The target is the papain-like cysteine protease AvrRpt2 from Actinokineospora; the sequence shown may represent a single domain. Its binding site combines a group of β-strands with an extended N-terminal segment and neighbouring loops.

Target sequence: MTVSAPGVPDHPPSTLTEHADCAACADTRSWLLAHDRAEATPAREWDTTTFGLGWLFRYFRWGPSRWPFAWCDVPSAEHVDCGVLACVAGMVLAARGLRVERVQLVERAAVEETALWRGRWLAAGCRPDWILSDREVYHEVLLVHADAGPVLFDPTELRQVGQGRDRPLWMRQWAL

Starting sequence of the 63-residue minibinder: MKEMMVEVDEDGNLIIRVGNQTYWINANAVAANSDPDETLEELGLRMLEATLEKLGERPEARR

Backbone model:
């Protein structure tokens, strides 16, 4: 049952950095948290369908982007990717008091979709490394421990995984 | 050194726990790659190595 497993990484691959003594990094986090409090107060913030996070898309657009990102880079980015959205949504949900874990997964995608996405990333001068093959894409989501149990939530698509998409082919989940 | 724990759930998915990470591999992929001569631990290690290799084809997010 138990064997030694060499070579596994210690940390999630997508982590927004905070520059030391950077007011802009702190301001970005404070700004995001203030918006979430304003958006969530009259509605139940435990709606596990979207967790009330639709407001993110008034400010952020998913698309071709490059790492690394620091917190202070996020407000001015033309596009963000699933890793940035997982970090931002994860921080916001954790500030609400929810236990949140980072999840990496591979999903099946249509050949036409992967071709279009690859072309779009390349045209923008970005590496489409998240497109693993003609039919498999890498994605980052969250495991959110809500009162009714754990929910696999996709902040990029604002839905639970498996509610509008095939179940993942595999996942890696990071416990805290 | 991290210890690996391997199990199969009721649907046939392979569950591998290493350190603070849990890997879940879809039952169809497990069935397509299983070898009756392997122990569960041997299968788990081989599938974990294949998963890490697949992730190595995607560069880690830059920091």
């Amino acid at each position: 049952m138990t064997v030694s497993a060499p070579g596994v990484p210690d940390h999630p691959p997508s982590t927004l950095t905070e520059h030391a003594d950077c007011a802009a990094c702190a301001d970005t986090r404070s700004w995001l948290l203030a918006h979430d409090r304003a958006e969530a107060t009259p509605a139940r913030e435990w709606d596990t369908t979207t967790f009330g996070l639709g407001w993110l898309f008034r400010y952020f657009r998913w698309g071709p982007s490059r790492w690394p990102f620091a917190w202070c880079d996020v407000p001015s980015a033309e596009h963000v990717d699933c890793g940035v959205l997982a970090c931002v949504a994860g921080m916001v949900l954790a500030a609400r008091g929810l236990r949140v874990e980072r999840v990496q997964l591979v999903e099946r995608a249509a050949v036409e979709e992967t071709a279009l996405w690859r072309g779009r990333w390349l045209a923008a001068g970005c590496r489409p490394d998240w497109i693993l093959s003609d039919r498999e894409v890498y994605h980052e989501v969250l495991l959110v421990h809500a009162d009714a149990g754990p929910v696999l939530f996709d902040p990029t698509e604002l839905r639970q995984v498996g509610q509008g998409r095939d179940r993942p082919l595999w996942m890696r989940q990071w416990a805290l | 050194m991290k210890e690996m724990m391997v199990e199969v759930d009721e649907d046939g998915n392979l569950i591998i726990r290493v350190g603070n990470q849990t890997y879940w591999i879809n039952a169809n992929a497990v069935a397509a790659n299983s070898d009756p001569d392997e122990t569960l631990e041997e299968l788990g290690l081989r599938m974990l190595e294949a998963t890490l290799e697949k992730l190595g084809e995607r560069p880690e997010a830059r920091r």

All structures and binding effects described here come from computation, not measurement. Each step mutates the running best, initially the starting design, and is compared with it.

## Step 1: Leu45

Introduced into the binder, p.Leu45Gln leaves predicted affinity about the same. In the binder's second helix, Leu45 only grazes target Ser4, and glutamine merely brushes the target from Val3 to Pro6. The position appears peripheral enough to accept a polar side chain. The mutation is not kept.

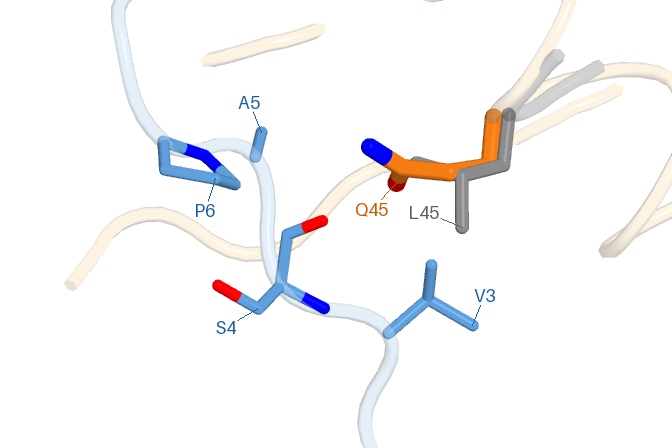
The p.Leu45Gln mutation, with the old side chain gray, the new one orange, and target Val3, Ser4, Ala5 and Pro6 blue. Only one of the repeated predictions is pictured each time, with dashes for its possible hydrogen bonds; the discussion ignores those that don't recur across predictions.

## Step 2: Met4

Should p.Met4Gly be adopted, the target is expected to be held more weakly. Met4, in the binder's N-terminal loop, forms a backbone hydrogen bond with target Val3 and packs against Val3 and Ala5. The variant cannot be placed reliably. Glycine probably sacrifices that packing and loosens the backbone, so methionine stays.

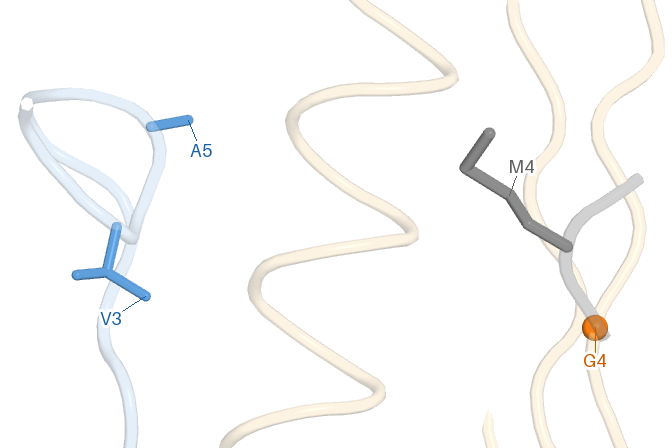
The p.Met4Gly mutation beside target Val3 and Ala5.

## Step 3: Trp24

For p.Trp24Asn, the prediction is that binding deteriorates. Trp24, on the binder's third strand, pairs its backbone with target Met171 and lies against Pro168, Trp170 and Met171. No dependable complex emerges with asparagine, which is presumably too small and polar to cover this nonpolar patch. Tryptophan is retained.

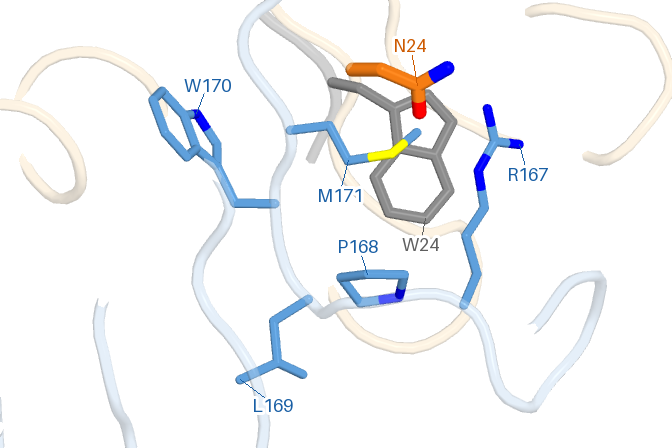
The p.Trp24Asn mutation with target residues Arg167 through Met171.

## Step 4: Lys2

According to the structural model, p.Lys2Phe decreases binding. Lys2, in the binder's N-terminal loop, makes a salt bridge with target Asp10 and a backbone hydrogen bond with Ala5. The variant's placement is uncertain, but phenylalanine cannot complement aspartate's charge, a plausible reason for the loss. Lysine stays.

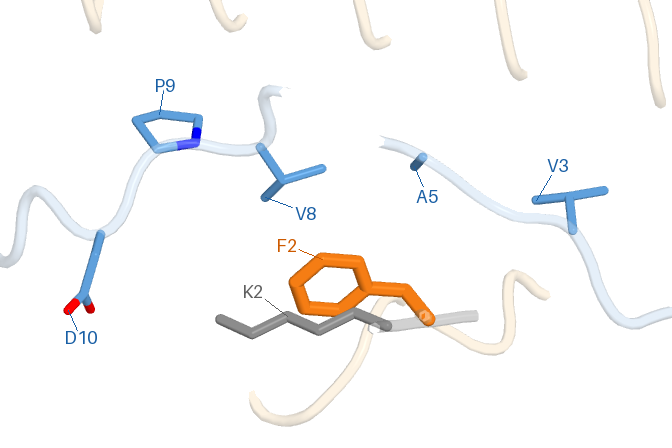
The p.Lys2Phe mutation near target Ala5, Val8, Pro9 and Asp10.

## Step 5: Glu41

Modelling p.Glu41Phe suggests essentially unchanged binding. Glu41, in the binder's second helix, touches target Met1 and Val3; phenylalanine keeps only Val3. Binder Leu45, Leu48 and Glu49 settle against target Pro6, while binder Met4 loses target Ala5 and binder Ala61 loses target Trp67. These shifts may offset one another, and the mutation is set aside.

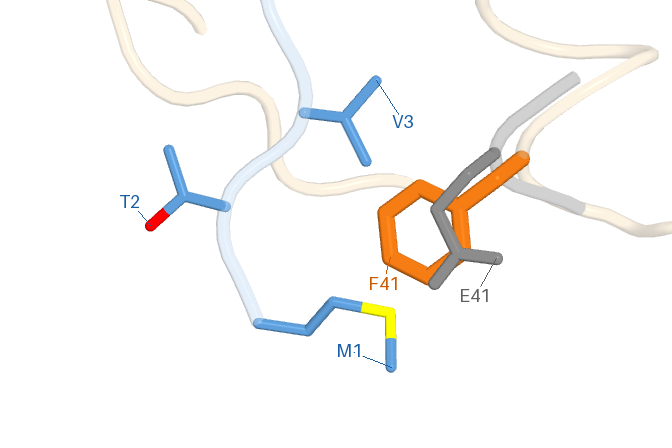
The p.Glu41Phe mutation with target Met1, Thr2 and Val3.

## Step 6: Met1 and Arg58

If the binder takes on p.Met1Ser/p.Arg58Leu, its engagement with the target is predicted to be preserved. Both positions lie in loops. Residue 1 exchanges target Ser4 for Pro6, residue 58 exchanges target Asp129 for Tyr138, and binder Arg62 gains a salt bridge with target Asp81. The individual effects cannot be separated, and the starting design remains the running best.

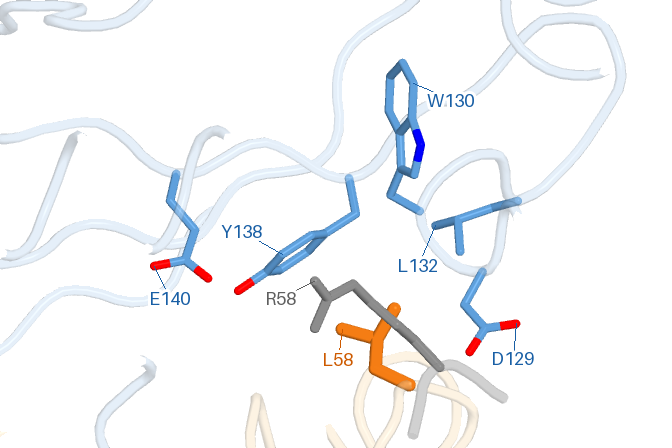
The p.Arg58Leu mutation among target Asp129, Trp130, Leu132, Tyr138 and Glu140.

## Step 7: Ala29

Introducing p.Ala29Val gives a greatly improved predicted affinity. Ala29, in the binder's first helix, has no persistent target contact, whereas valine reaches target Leu169 and Trp170. Its two additional methyl groups probably fill space beside these hydrophobic residues and exclude water. Binder Gln21 and Thr22 also gain packing against target Pro12 and Gln173, respectively. This variant becomes the running best.

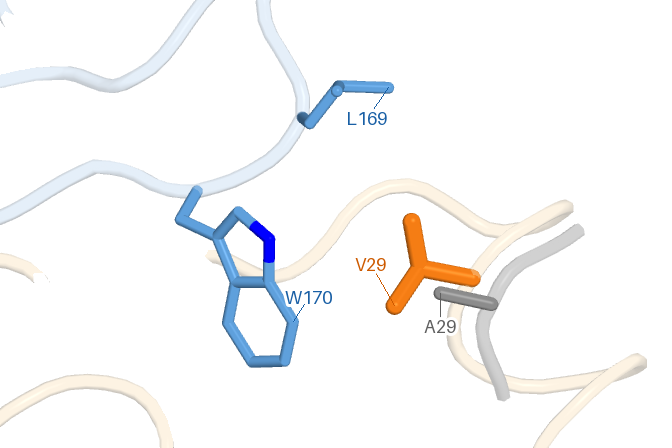
The p.Ala29Val mutation beside target Leu169 and Trp170.

## Step 8: Arg58

With p.Arg58Ile, the target is expected to be held more weakly. Arginine, in the binder's C-terminal loop, skims target Asp129; isoleucine instead rests against Tyr138. Binder Pro59 picks up target Asp129, while binder Leu55 loses target Gln104. Because leucine at 58 was tolerated in the double mutant of step 6, these contacts offer no clear explanation. Arg58 stays.

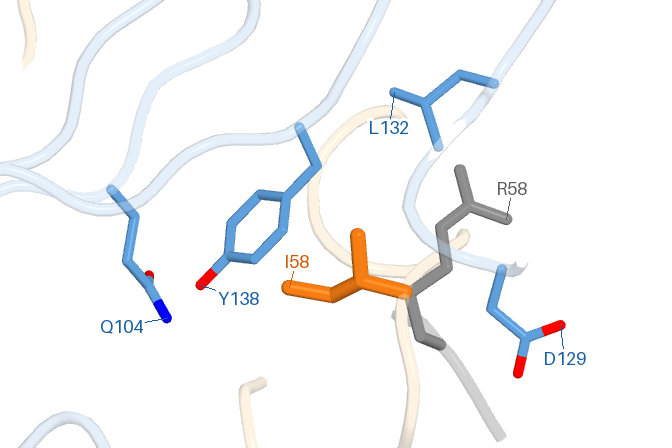
The p.Arg58Ile mutation with target Gln104, Asp129, Leu132 and Tyr138.

## Step 9: Leu55 and Glu60

For p.Leu55Arg/p.Glu60Thr, computed binding deteriorates sharply. Leu55, in the binder's second helix, nestles among target Gln104, Leu105, Tyr138 and Arg172, whereas binder loop residue Glu60 only grazes target Arg127 and Asp129. The variant has no reliable bound arrangement. Forcing a long, positive side chain beside target Arg172 could be responsible, although neither mutation is tested alone. Both are dropped.

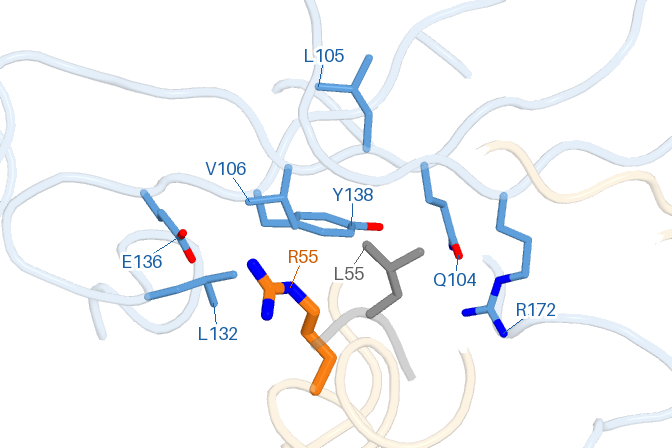
The p.Leu55Arg mutation, overlaid on the earlier design's pose, with target Gln104, Leu105, Tyr138 and Arg172.

## Step 10: Leu52

According to the model, p.Leu52Ser leaves binding largely unaffected. Leu52, in the binder's second helix, leans on target Val8; serine gives this up and lightly touches Arg172. Elsewhere, binder Asn20 gains a backbone hydrogen bond with target Ala175, binder Gln21 moves from target Pro12 to Trp174, and binder Arg62 meets target Tyr138. Leucine's packing seems dispensable, but the running best is unchanged.

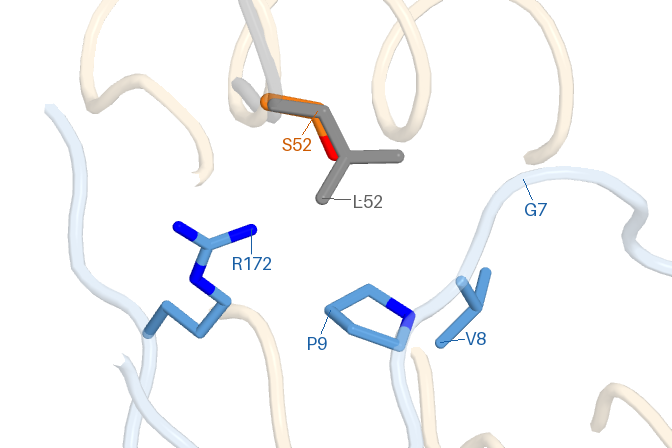
The p.Leu52Ser mutation near target Gly7, Val8, Pro9 and Arg172.

## Step 11: Lys54

Modelling p.Lys54Ile suggests much poorer binding. Lys54, in the binder's second helix, does two jobs: its hydrocarbon stem lies against target Val106 and Trp170, and its charged tip pairs with Glu136. The variant yields no trustworthy complex, plausibly because isoleucine, although hydrophobic, has neither the reach nor the charge. Lysine is retained.

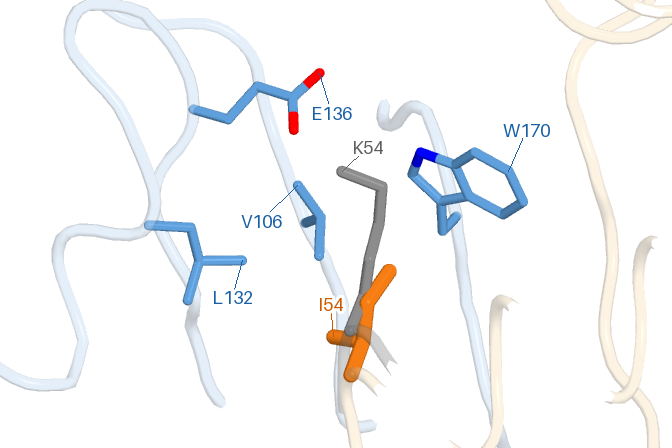
The p.Lys54Ile mutation, overlaid on the earlier design's pose, with target Val106, Leu132, Glu136 and Trp170.

## Step 12: Leu52 and Lys54

If the binder takes on p.Leu52Asp/p.Lys54Arg, its predicted engagement is severely impaired. Asp52 trades target Val8 for Pro9 and a salt bridge with Arg172. Arg54 preserves the contacts with target Glu136 and Trp170 but loses Val106. Hydrogen bonds from binder Gln21 to target Pro9 and binder Tyr23 to target Arg172 disappear. A new salt bridge thus guarantees no gain, though neither mutation can be blamed alone. Both are discarded.

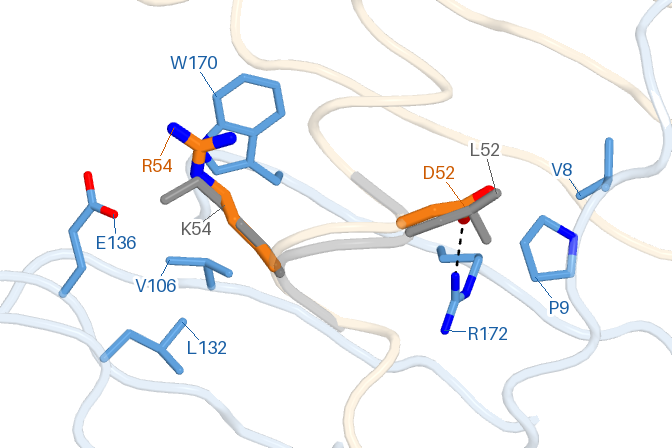
The p.Leu52Asp/p.Lys54Arg pair with target Val8, Pro9, Val106, Glu136, Trp170 and Arg172.

## Step 13: Glu60

Introduced into the binder, p.Glu60Asp roughly conserves predicted affinity. The shorter acid swaps glancing contacts with target Arg127 and Asp129 for equally light ones with Trp67 and Tyr138, and binder Pro59 comes to rest on target Tyr138. This loop position appears to contribute little, and the mutation is not kept.

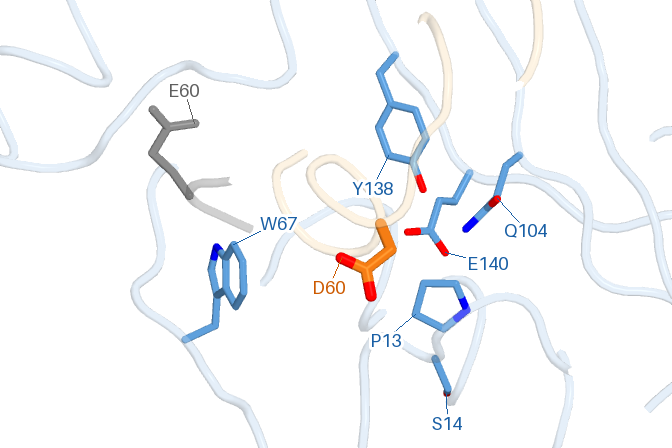
The p.Glu60Asp mutation, with the old binder overlaid on the new pose, near target Pro13, Trp67, Tyr138 and Glu140.

## Step 14: Leu52

Should p.Leu52Phe be adopted, the target is expected to be held far more weakly. Phenylalanine still contacts target Val8, but binder Leu48 no longer does, and binder Thr22 loses its packing against target Gln173. Binder Asn20 and Gln21 shift as in step 10, and binder Leu55 gains target Val106. Since small serine is tolerated, the ring's bulk may disturb the neighbouring fit. Leucine stays.

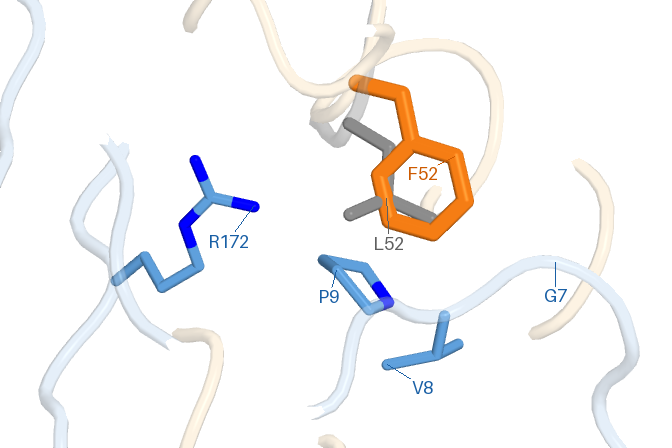
The p.Leu52Phe mutation near target Gly7, Val8, Pro9 and Arg172.

## Step 15: Leu55 and Arg63

For p.Leu55Gln/p.Arg63Ile, predicted binding deteriorates greatly. The binder's terminal Arg63 has no stable target contact to lose, whereas Leu55 sits against target Gln104, Leu105, Tyr138 and Arg172. The variant cannot be positioned with confidence. Together with step 9, this suggests that position 55 prefers a nonpolar side chain, although both steps include a second mutation. Neither change is carried forward.

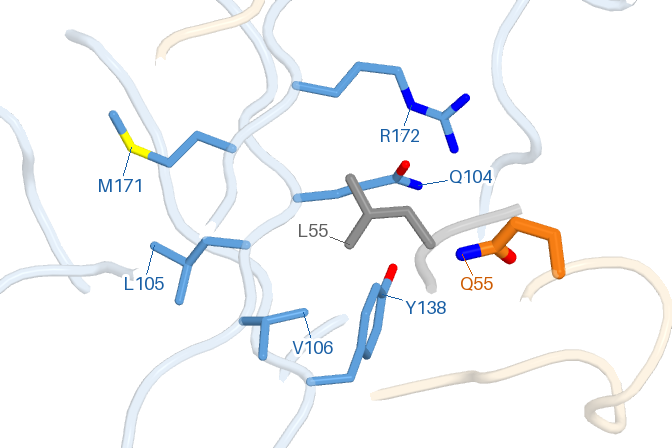
The p.Leu55Gln mutation, overlaid on the earlier design's pose, with target Gln104, Leu105, Tyr138 and Arg172.

## Step 16: Glu3

According to the model, p.Glu3Leu has little effect on binding. In the binder's N-terminal loop, both side chains only brush target Thr2 and Val3, with leucine also skimming Ser4. Farther away, binder Arg62 gains target Tyr138. Added hydrophobicity apparently achieves little without close packing, and Glu3 remains.

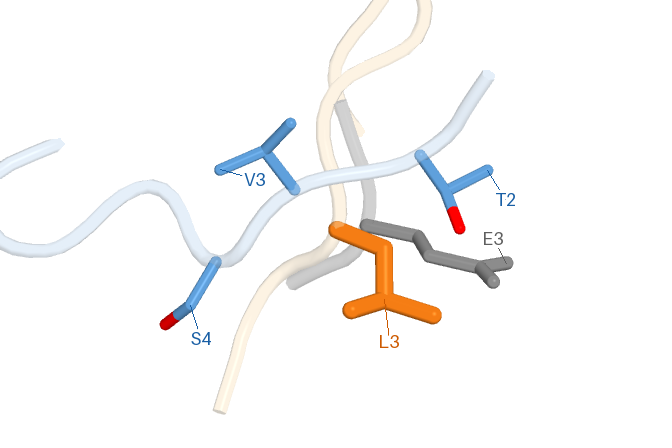
The p.Glu3Leu mutation beside target Thr2, Val3 and Ser4.

## Step 17: Trp24

Modelling p.Trp24Gln suggests far poorer binding. In the running best, Trp24 covers target Pro168 and Met171 and shares a backbone hydrogen bond with the latter. Glutamine, like asparagine earlier, gives no convincing complex. Either could in principle supply the backbone bond, so the broad aromatic surface is probably what matters. Tryptophan stays.

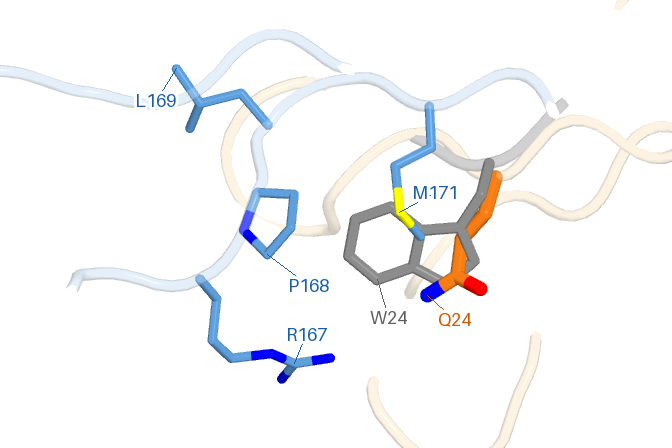
The p.Trp24Gln mutation, overlaid on the earlier design's pose, with target Arg167, Pro168, Leu169 and Met171.

## Step 18: Asn28

If the binder takes on p.Asn28Glu, its engagement is predicted to be enhanced. Asn28, in the binder's first helix, makes no lasting target contact. Glutamate, longer and negatively charged, forms a salt bridge with target Arg108, the likely source of the gain. Binder Asn20 and Gln21 also shift as in steps 10 and 14, so those shifts are unlikely to explain it. The mutation joins p.Ala29Val in the running best.

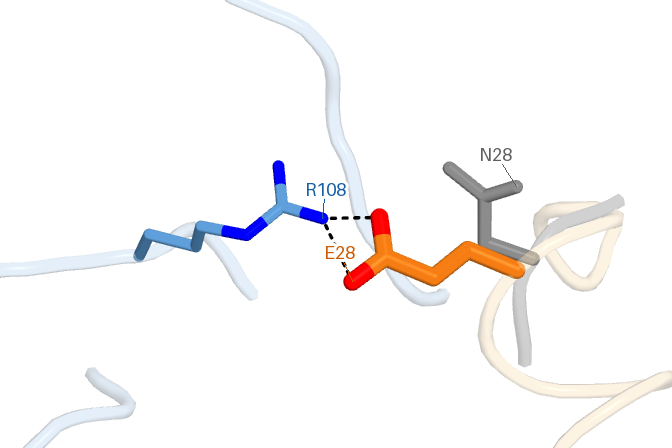
The p.Asn28Glu mutation with target Arg108.

## Step 19: Thr51 and Glu57

Introduced together, p.Thr51Ile/p.Glu57Phe give an improved predicted affinity. In the binder's second helix, Ile51 keeps threonine's contact with target Trp170 and adds Met171. In the following loop, Glu57 has no consistent partner, whereas phenylalanine lies against target Asp129, Trp130, Leu132 and Tyr138. Both mutations plausibly bury more nonpolar surface, but their separate contributions are unknown. Both are kept.

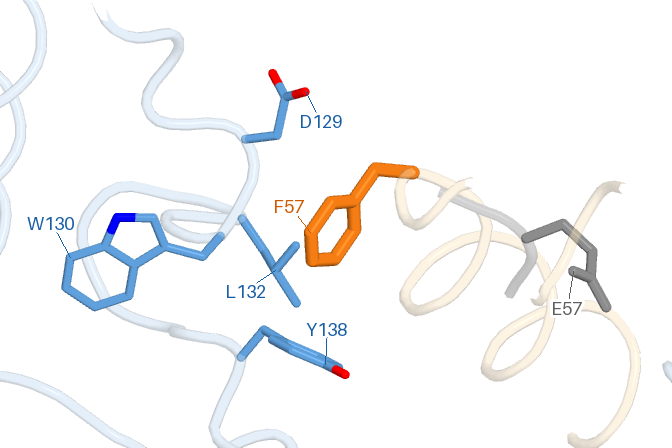
The p.Glu57Phe mutation, with the old binder overlaid on the new pose, among target Asp129, Trp130, Leu132 and Tyr138.

## What the target wants from a binder

The overall best design carries p.Asn28Glu/p.Ala29Val/p.Thr51Ile/p.Glu57Phe. Its interface is modelled with confidence, and its predicted binding is far better than that of the starting design.

Final sequence: MKEMMVEVDEDGNLIIRVGNQTYWINAEVVAANSDPDETLEELGLRMLEAILEKLGFRPEARR

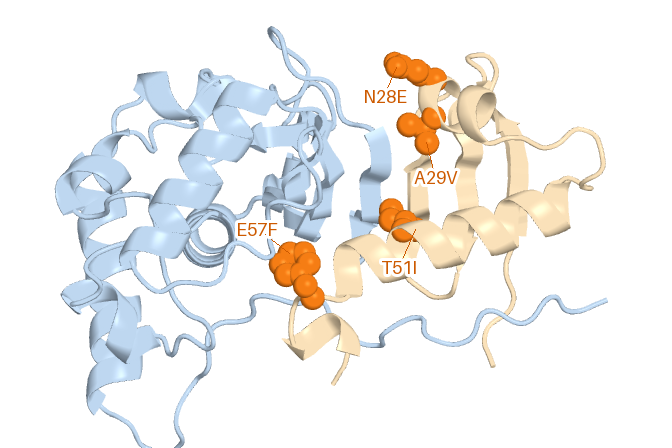
The final complex, with the target pale blue, the binder pale orange, and side chains that differ from the start as orange spheres.

The predictions favor a binder that pairs its backbone with two stretches of the target. Binder Asn20, Thr22, Trp24 and Asn26 run along target residues 169 to 175, while binder Lys2 and Met4 hold the target's N-terminal segment.

Around this framework, they favor nonpolar packing: a large aromatic residue at binder position 24, methionine at 4, valine at 29 against target Leu169 and Trp170, and probably leucine at 55. Binder Ile51 and Phe57, taken as a pair, extend that coverage. Charges are favored where they meet a partner: binder Lys2 with target Asp10, binder Glu28 with target Arg108, and binder Lys54 with target Glu136.

The predictions argue against polar amides at binder position 24, glycine at 4, hydrophobic replacements for the two paired lysines, a bulky ring at 52 and isoleucine at 58. Polar residues at 55 and the combination of Asp52 with Arg54 are also best avoided, though that evidence comes from double mutants. Positions 3, 41, 45 and 60 tolerate the substitutions tried, with no predicted gain.